# Reshaping a nanobody against an archaeal nascent polypeptide-associated complex protein

The target was the nascent polypeptide-associated complex protein from a Nitrososphaerota archaeon.

Target sequence: MKMFRMNRDMRRMLEKMGVKIEELQNVKEVIIRTDKEEYIIKKPAVNLVKMQGTLSFEIIGGEFTKNPLEREEVPIEIKEDDVLLVAKETGVSKDEAEKVLRETNGDIALAILKIQERKSNNP

Starting nanobody, numbered sequentially along the chain: DVQLQASGGGSVQAGGSLRLSCVASQNIFSNNPTGWYRQVPGSQRERVALIVRDSILYAGSVEGRFTISRDNAKNSIYLQMNNLKPEDSAVYYCRAVRGQDYWGQGTQVTVSS

Co-folded model of the target and the binder:
Amino acid sequence: MKMFRMNRDMRRMLEKMGVKIEELQNVKEVIIRTDKEEYIIKKPAVNLVKMQGTLSFEIIGGEFTKNPLEREEVPIEIKEDDVLLVAKETGVSKDEAEKVLRETNGDIALAILKIQERKSNNP
Amino acid sequence: DVQLQASGGGSVQAGGSLRLSCVASQNIFSNNPTGWYRQVPGSQRERVALIVRDSILYAGSVEGRFTISRDNAKNSIYLQMNNLKPEDSAVYYCRAVRGQDYWGQGTQVTVSS
Repeated sequence: MKMFRMNRDMRRMLEKMGVKIEELQNVKEVIIRTDKEEYIIKKPAVNLVKMQGTLSFEIIGGEFTKNPLEREEVPIEIKEDDVLLVAKETGVSKDEAEKVLRETNGDIALAILKIQERKSNNP
Repeated sequence: DVQLQASGGGSVQAGGSLRLSCVASQNIFSNNPTGWYRQVPGSQRERVALIVRDSILYAGSVEGRFTISRDNAKNSIYLQMNNLKPEDSAVYYCRAVRGQDYWGQGTQVTVSS
């Protein structure tokens, strides 16, 4: 549904259809979080729209910032000593140990657990 | 199932010492990755000290000041913290990994300037 631009005729029509519109005052920010991103909108205009028991918010303007929440190929500093420790403990190659360390975001204990689980599931 | 109980936190002046303890309900520390982590509100947990078999790893910021130890007869691990700094203030969690990830409930350490 396309967001309506609020002019006098549109407002009058919506009110006749039982839509109640109320402007929220002094909104400092609106934060919208998804599974992938966070949207921060500072000093927006915000309207509360109520229609037959349904509550909606219309957010107009403001200063917009989008921040990623999903981490894919984030540079994680993997220390050579950590790679060697995982390889020694599990018996896998350095390349495999480093790969699994990256998968666990540098978490040595989880890397060891993950490698051990793979060996158990690979008859 | 395994329960981990952390204790020994408190408030101390900079330069002071504290000893944290973590007791497990069964023998879990002997042959499993085991250690201490800490978390400041709003940040991710960070590794402080980890025992893997006979190897011990410390975070660079605590090396030389903190010592992890293990007492398998008491199903316990410890963290001796010396020369504490305000930046060491955090909730400290013990951890063991055996088939899955086990965490203690945390103990607060607060270091005043």

All structures and binding changes here were computed by a structure prediction model, and none was measured.

## The CDR3 loop

The first variant was R95T, at a binder arginine that formed a salt bridge with the target's Asp107. The predicted verdict was strongly detrimental, so the starting design remained the reference. The model could no longer place the binder reliably. A short, neutral threonine cannot replace that charge pair, which probably helped anchor the loop.

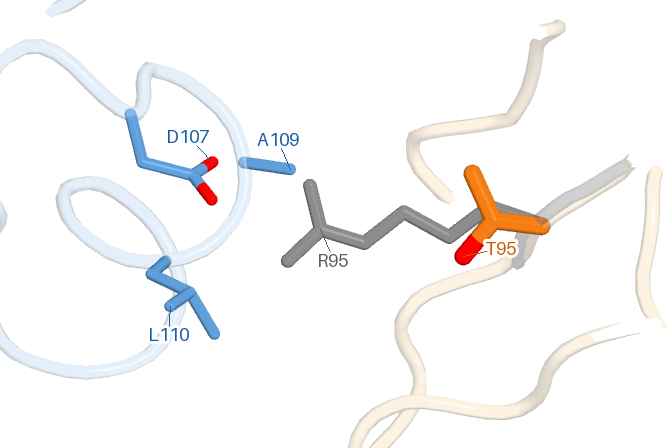
R95T overlaid on the reference pose near Asp107, Ala109 and Leu110, with the old side chain gray, the new one orange and target residues blue. These views use one predicted model apiece and draw its polar contacts as dashes; the text goes by what most predictions agree on, which may be fewer bonds.

D101E lengthened a binder aspartate that only grazed the target's Leu110. It raised predicted affinity and became the reference. Glutamate kept the negative charge and the same faint contact, so the contacts did not explain the gain.

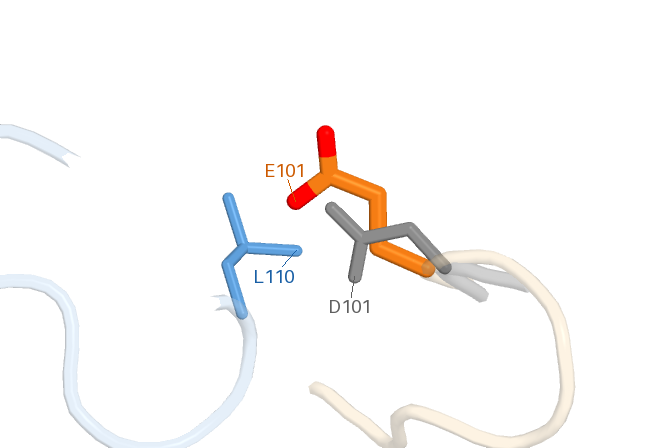
D101E beside the target's Leu110.

## CDR2 and its neighbors

R53E/L57M changed the binder's Arg53, salt-bridged to the target's Glu89, and Leu57, which rested on the target's Leu85. The modelled outcome was a decline. Met57 kept Leu85 and also reached Ile108, while Glu53 put a negative charge beside Glu89. Repulsion was a plausible cause, though neither substitution was tested alone.

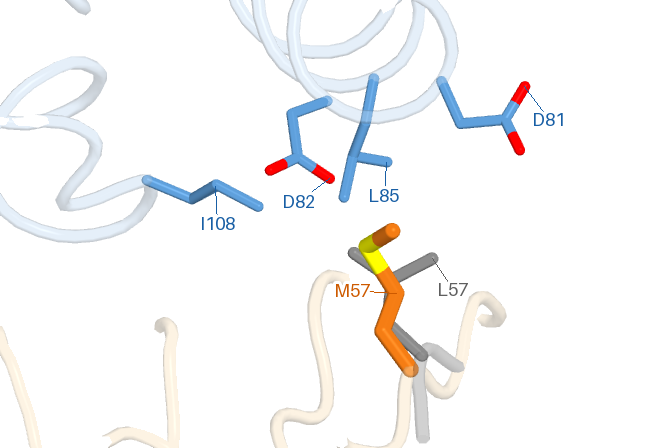
L57M with the target's Asp81, Asp82, Leu85 and Ile108.

P33T/S55P replaced the binder's Pro33, a CDR1 residue against the target's Ala109, and Ser55, which brushed the target's Leu85 and Lys88. The variant came out far behind the reference in the prediction, with no dependable binding mode. Proline restricts the backbone, so removing one and adding another may have reshaped either loop.

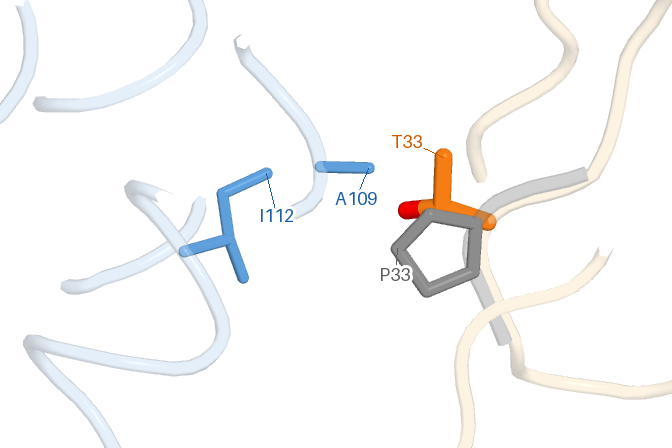
P33T overlaid on the reference pose near the target's Ala109 and Ile112.

S55T/R95N revisited the lightly engaged Ser55 and the binder's bridge to Asp107. It seemed to diminish predicted affinity sharply, and left the pose uncertain. Losing Arg95 had been enough to do that before, so this said little about threonine at 55.

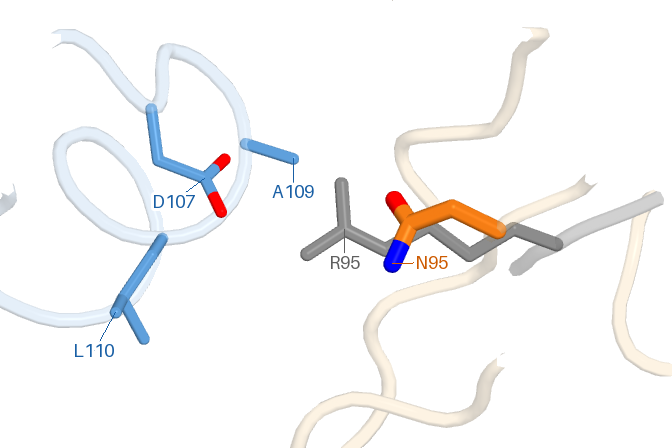
R95N with the target's Asp107, Ala109 and Leu110.

L50I/V52Y altered the binder's Leu50, against the target's Ile108, and Val52, against Leu85, Glu89 and Ile112. The prediction read as a gain in affinity, and both substitutions were carried forward. Ile50 kept Ile108, while Tyr52 gave up Leu85, retained Glu89 and Ile112, and hydrogen-bonded to the target's Gln116.

Elsewhere on the binder, Pro33 gained contact with Ile112 and framework Arg47 with Ile108, and Arg53 traded its salt bridge for a hydrogen bond to the Glu89 backbone. Tyrosine's long ring and polar tip plausibly suited this mixed surface, but the credit belonged to the pair.

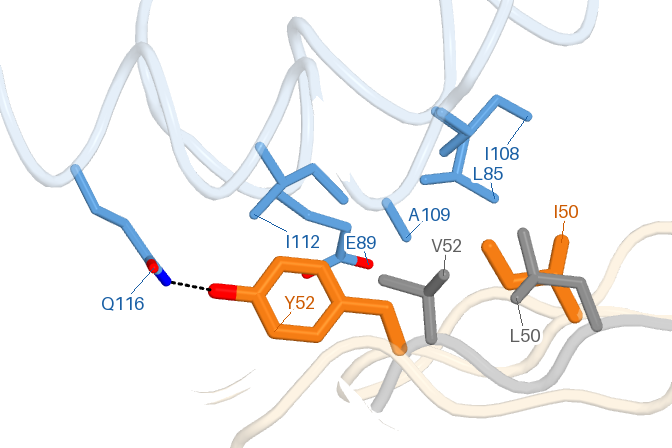
V52Y and L50I among the target's Leu85, Glu89, Ile108, Ala109, Ile112 and Gln116.

## The edges of the interface

By now the binder's Ser55 lay against the target's Leu85 and Glu89, hydrogen-bonding to the latter through both backbone and side chain. S55W/G99H replaced it along with Gly99, which skimmed the target's Leu113 and Glu117. The computed verdict was heavily detrimental, and no convincing complex emerged. Both substitutions added bulk, and tryptophan also removed the serine hydroxyl, so crowding or lost hydrogen bonding may have been responsible.

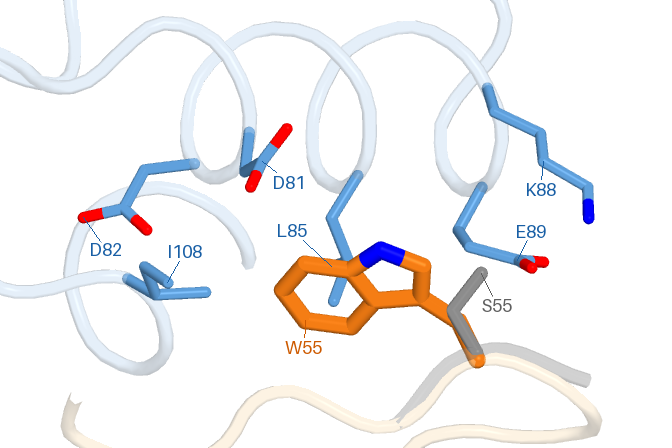
S55W overlaid on the reference pose near the target's Asp81, Asp82, Leu85, Lys88, Glu89 and Ile108.

Y52D/E101L exchanged the binder tyrosine spanning Glu89, Ile112 and Gln116, and the glutamate grazing Leu110. It lowered predicted affinity steeply, and the binder's placement became unreliable. Aspartate would offer little to Ile112 and bring a like charge toward Glu89, although Leu101 may also have contributed.

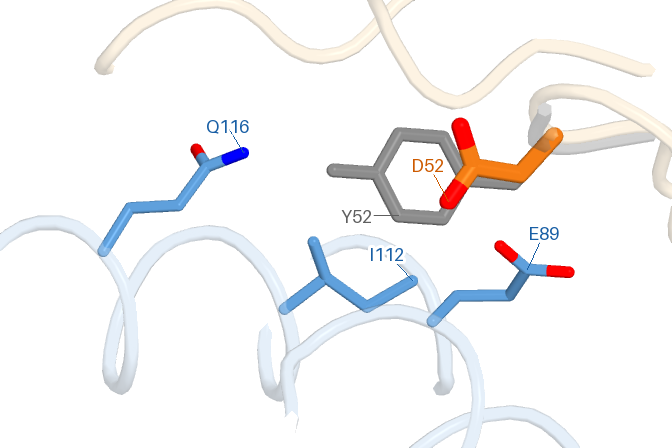
Y52D overlaid on the reference pose near the target's Glu89, Ile112 and Gln116.

R53N/E101D removed the binder arginine bonded to the backbone of the target's Glu89 and restored the original aspartate near Leu110. The result was a decline in modelled binding. Asn53 still touched and hydrogen-bonded to Glu89, and Asp101 still grazed Leu110, but the binder's Ser55 lost its backbone hydrogen bond. Undoing the earlier gain at 101 could have accounted for some or all of the drop.

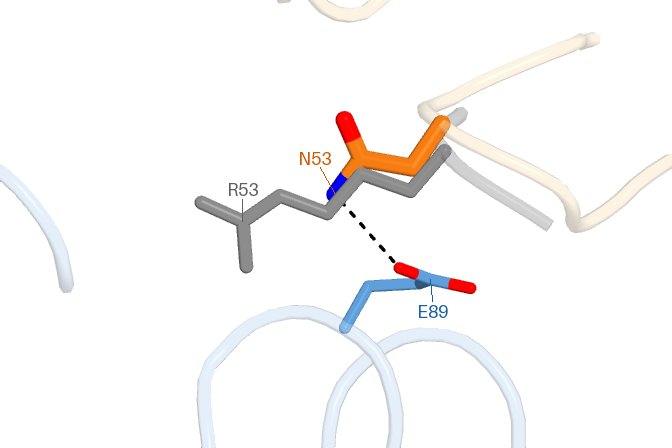
R53N beside the target's Glu89.

E101F tested the binder's faint contact with Leu110 on its own. It landed far behind the reference in the prediction, without a trustworthy pose. A nearby target leucine evidently did not make this a hydrophobic site, and the sparse contacts left the size of the loss unexplained.

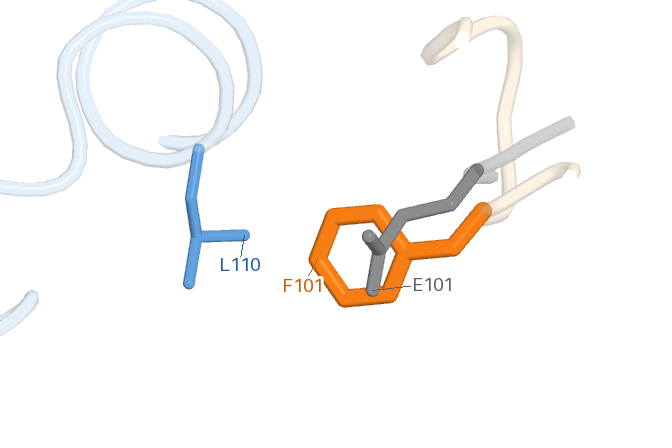
E101F beside the target's Leu110.

## The hydrophobic patch around Ile108

N31T/I50F changed the binder's Asn31, which had no stable target contact, and Ile50, which leaned only on the target's Ile108. It appeared to enhance predicted affinity and became the reference. Thr31 stayed out of steady contact, whereas Phe50 spread across Leu85, Ile108, Ala109 and Ile112. The binder's Arg47 also came close to the target's similarly charged Lys79. Fuller coverage of the nonpolar patch was the likeliest explanation, though I50F was never isolated.

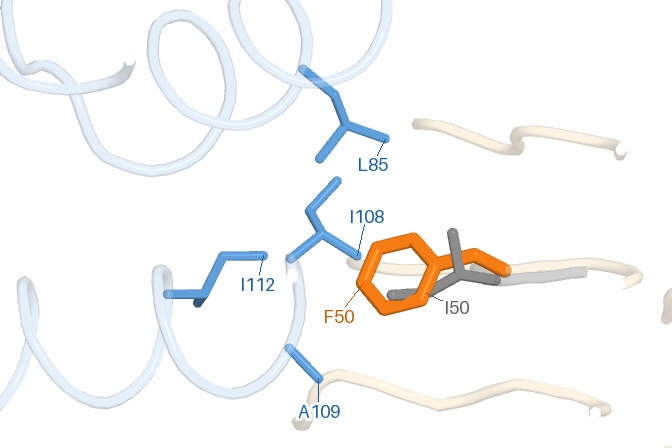
I50F against the target's Leu85, Ile108, Ala109 and Ile112.

F50Y/R53I added a hydroxyl to that binder ring and replaced the arginine bonded to Glu89. The model pointed to a large loss in affinity and could not settle on a complex. The hydroxyl may have been hard to bury among nonpolar residues, and isoleucine's side chain could not hydrogen-bond to Glu89.

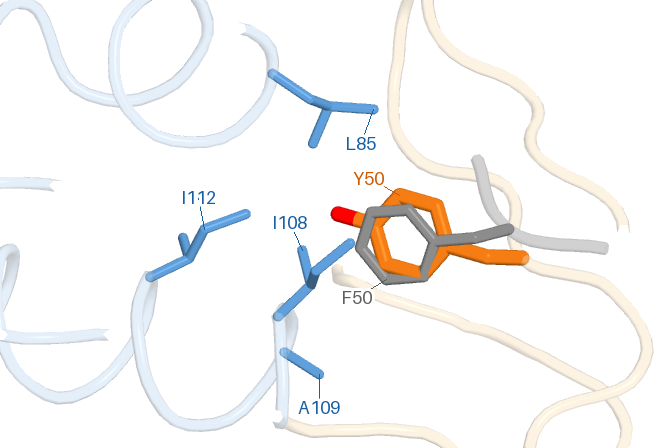
F50Y with the target's Leu85, Ile108, Ala109 and Ile112.

P33L/F50H changed two binder residues that shared the target's Ala109 and Ile112. The predicted verdict was severely detrimental, with the docking left uncertain. Histidine is smaller and more polar than phenylalanine, probably a poorer match here, and leucine may have disturbed CDR1.

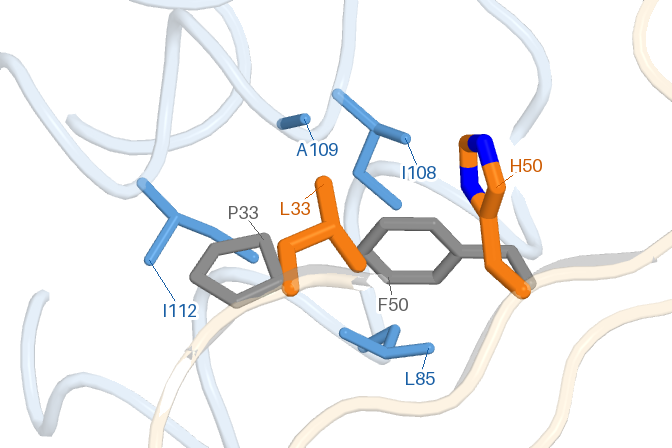
F50H and P33L overlaid on the reference pose near the target's Leu85, Ile108, Ala109 and Ile112.

## Around Leu85 and its acidic neighbors

L57R replaced a binder leucine that now lay against the target's Asp81, Asp82 and Leu85. It lowered predicted affinity by a wide margin. Arg57 kept Asp81 and Leu85 and formed a salt bridge with Asp82, but the binder's Ser55 lost its backbone hydrogen bond to Glu89. The longer, charged side chain may have unsettled CDR2, costing more than the new charge pair returned.

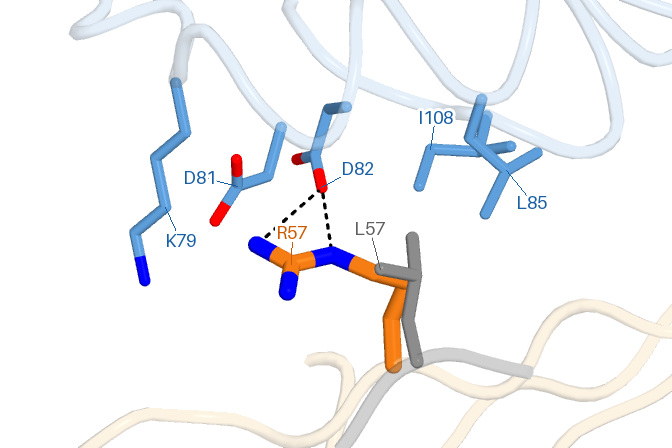
L57R with the target's Lys79, Asp81, Asp82, Leu85 and Ile108.

Y52E/L57F altered the same leucine and the binder tyrosine bonded to the target's Gln116. Modelled binding declined steeply, and no reliable pose remained. As with aspartate, an acid at 52 probably sat badly near Glu89, though the bulkier Phe57 could have shared the blame.

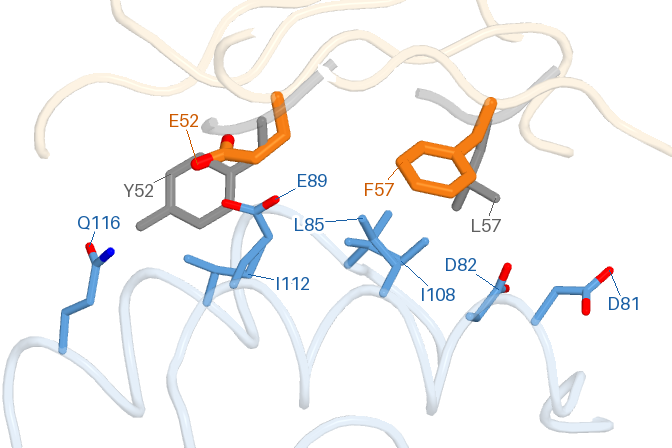
Y52E and L57F overlaid by their target neighbors Asp81, Asp82, Leu85, Glu89, Ile108, Ile112 and Gln116.

F50V/L57I changed the binder's ring on the hydrophobic patch and its leucine beside Leu85. The variant fell far behind the reference in the prediction. Val50 barely reached Ile108, Ile57 swapped Asp82 for Ile108, and the binder's Arg47 lost its Ile108 contact. Valine was probably too small to cover the patch.

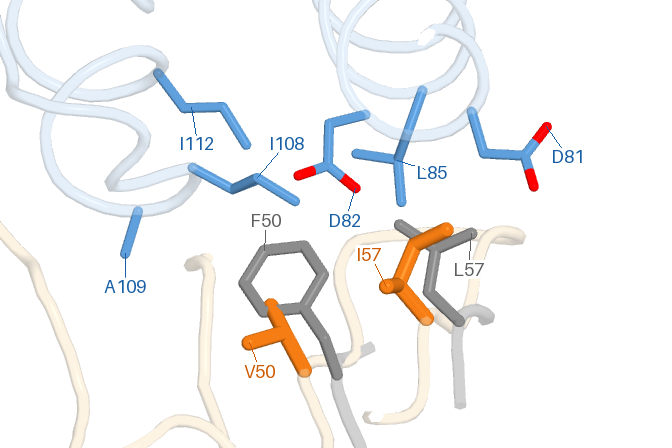
L57I and F50V among the target's Asp81, Asp82, Leu85, Ile108, Ala109 and Ile112.

F50P/R53Y again replaced that ring, together with the binder arginine at Glu89. It seemed to cut predicted affinity drastically, leaving no credible placement. Proline would cover little of the patch and could distort the backbone, while tyrosine's effect could not be separated out.

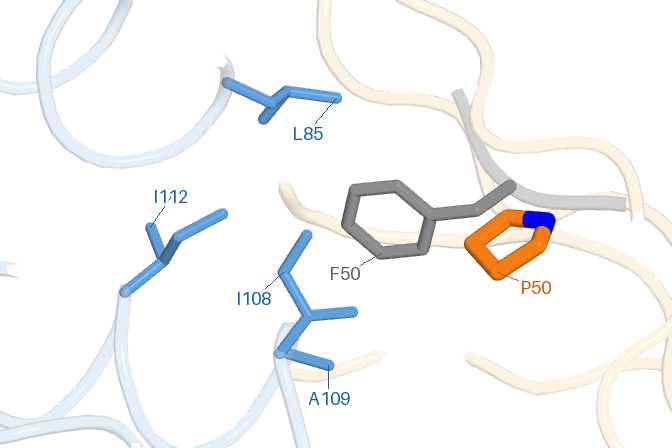
F50P overlaid on the reference pose near the target's Leu85, Ile108, Ala109 and Ile112.

## The whole interface

The best design carried N31T/L50F/V52Y/D101E. It ranked far above the starting nanobody in predicted binding, with a confidently modelled interface.

Final sequence: DVQLQASGGGSVQAGGSLRLSCVASQNIFSTNPTGWYRQVPGSQRERVAFIYRDSILYAGSVEGRFTISRDNAKNSIYLQMNNLKPEDSAVYYCRAVRGQEYWGQGTQVTVSS

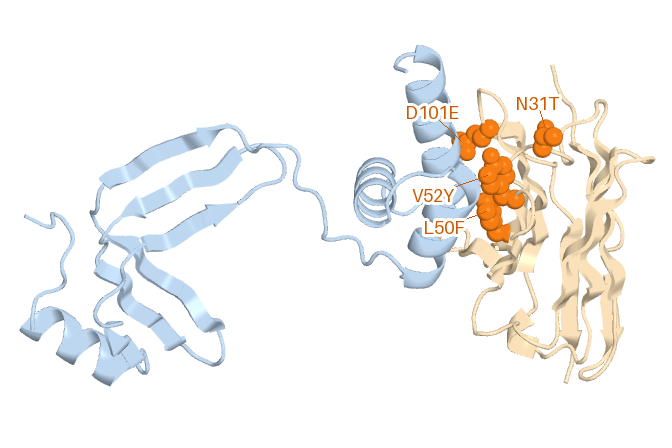
The final complex, with the target pale blue, the binder pale orange and side chains that differ from the start as orange spheres.

The predictions favored broad nonpolar coverage of the target's Leu85, Ile108, Ala109 and Ile112, best supplied by phenylalanine at binder position 50. The binder's Pro33, Leu57 and Val97 extended that coverage, with Val97 reaching the target's Leu113. At 52, they favored tyrosine, which could lie against Ile112 while hydrogen-bonding to Gln116.

Around this core, the preferred binder met the target's acids with polar partners: Arg95 for Asp107, Arg47 for Asp82, and Arg53 and the small Ser55 for Glu89. Glutamate was favored at 101 despite ending up near Asp107, for reasons the contacts did not reveal.

The predictions argued most directly against losing Arg95, placing arginine at 57 or placing phenylalanine at 101. Paired substitutions also cautioned against acids at 52 or 53, bulk at 55, replacing Pro33, and small or polar side chains at 50.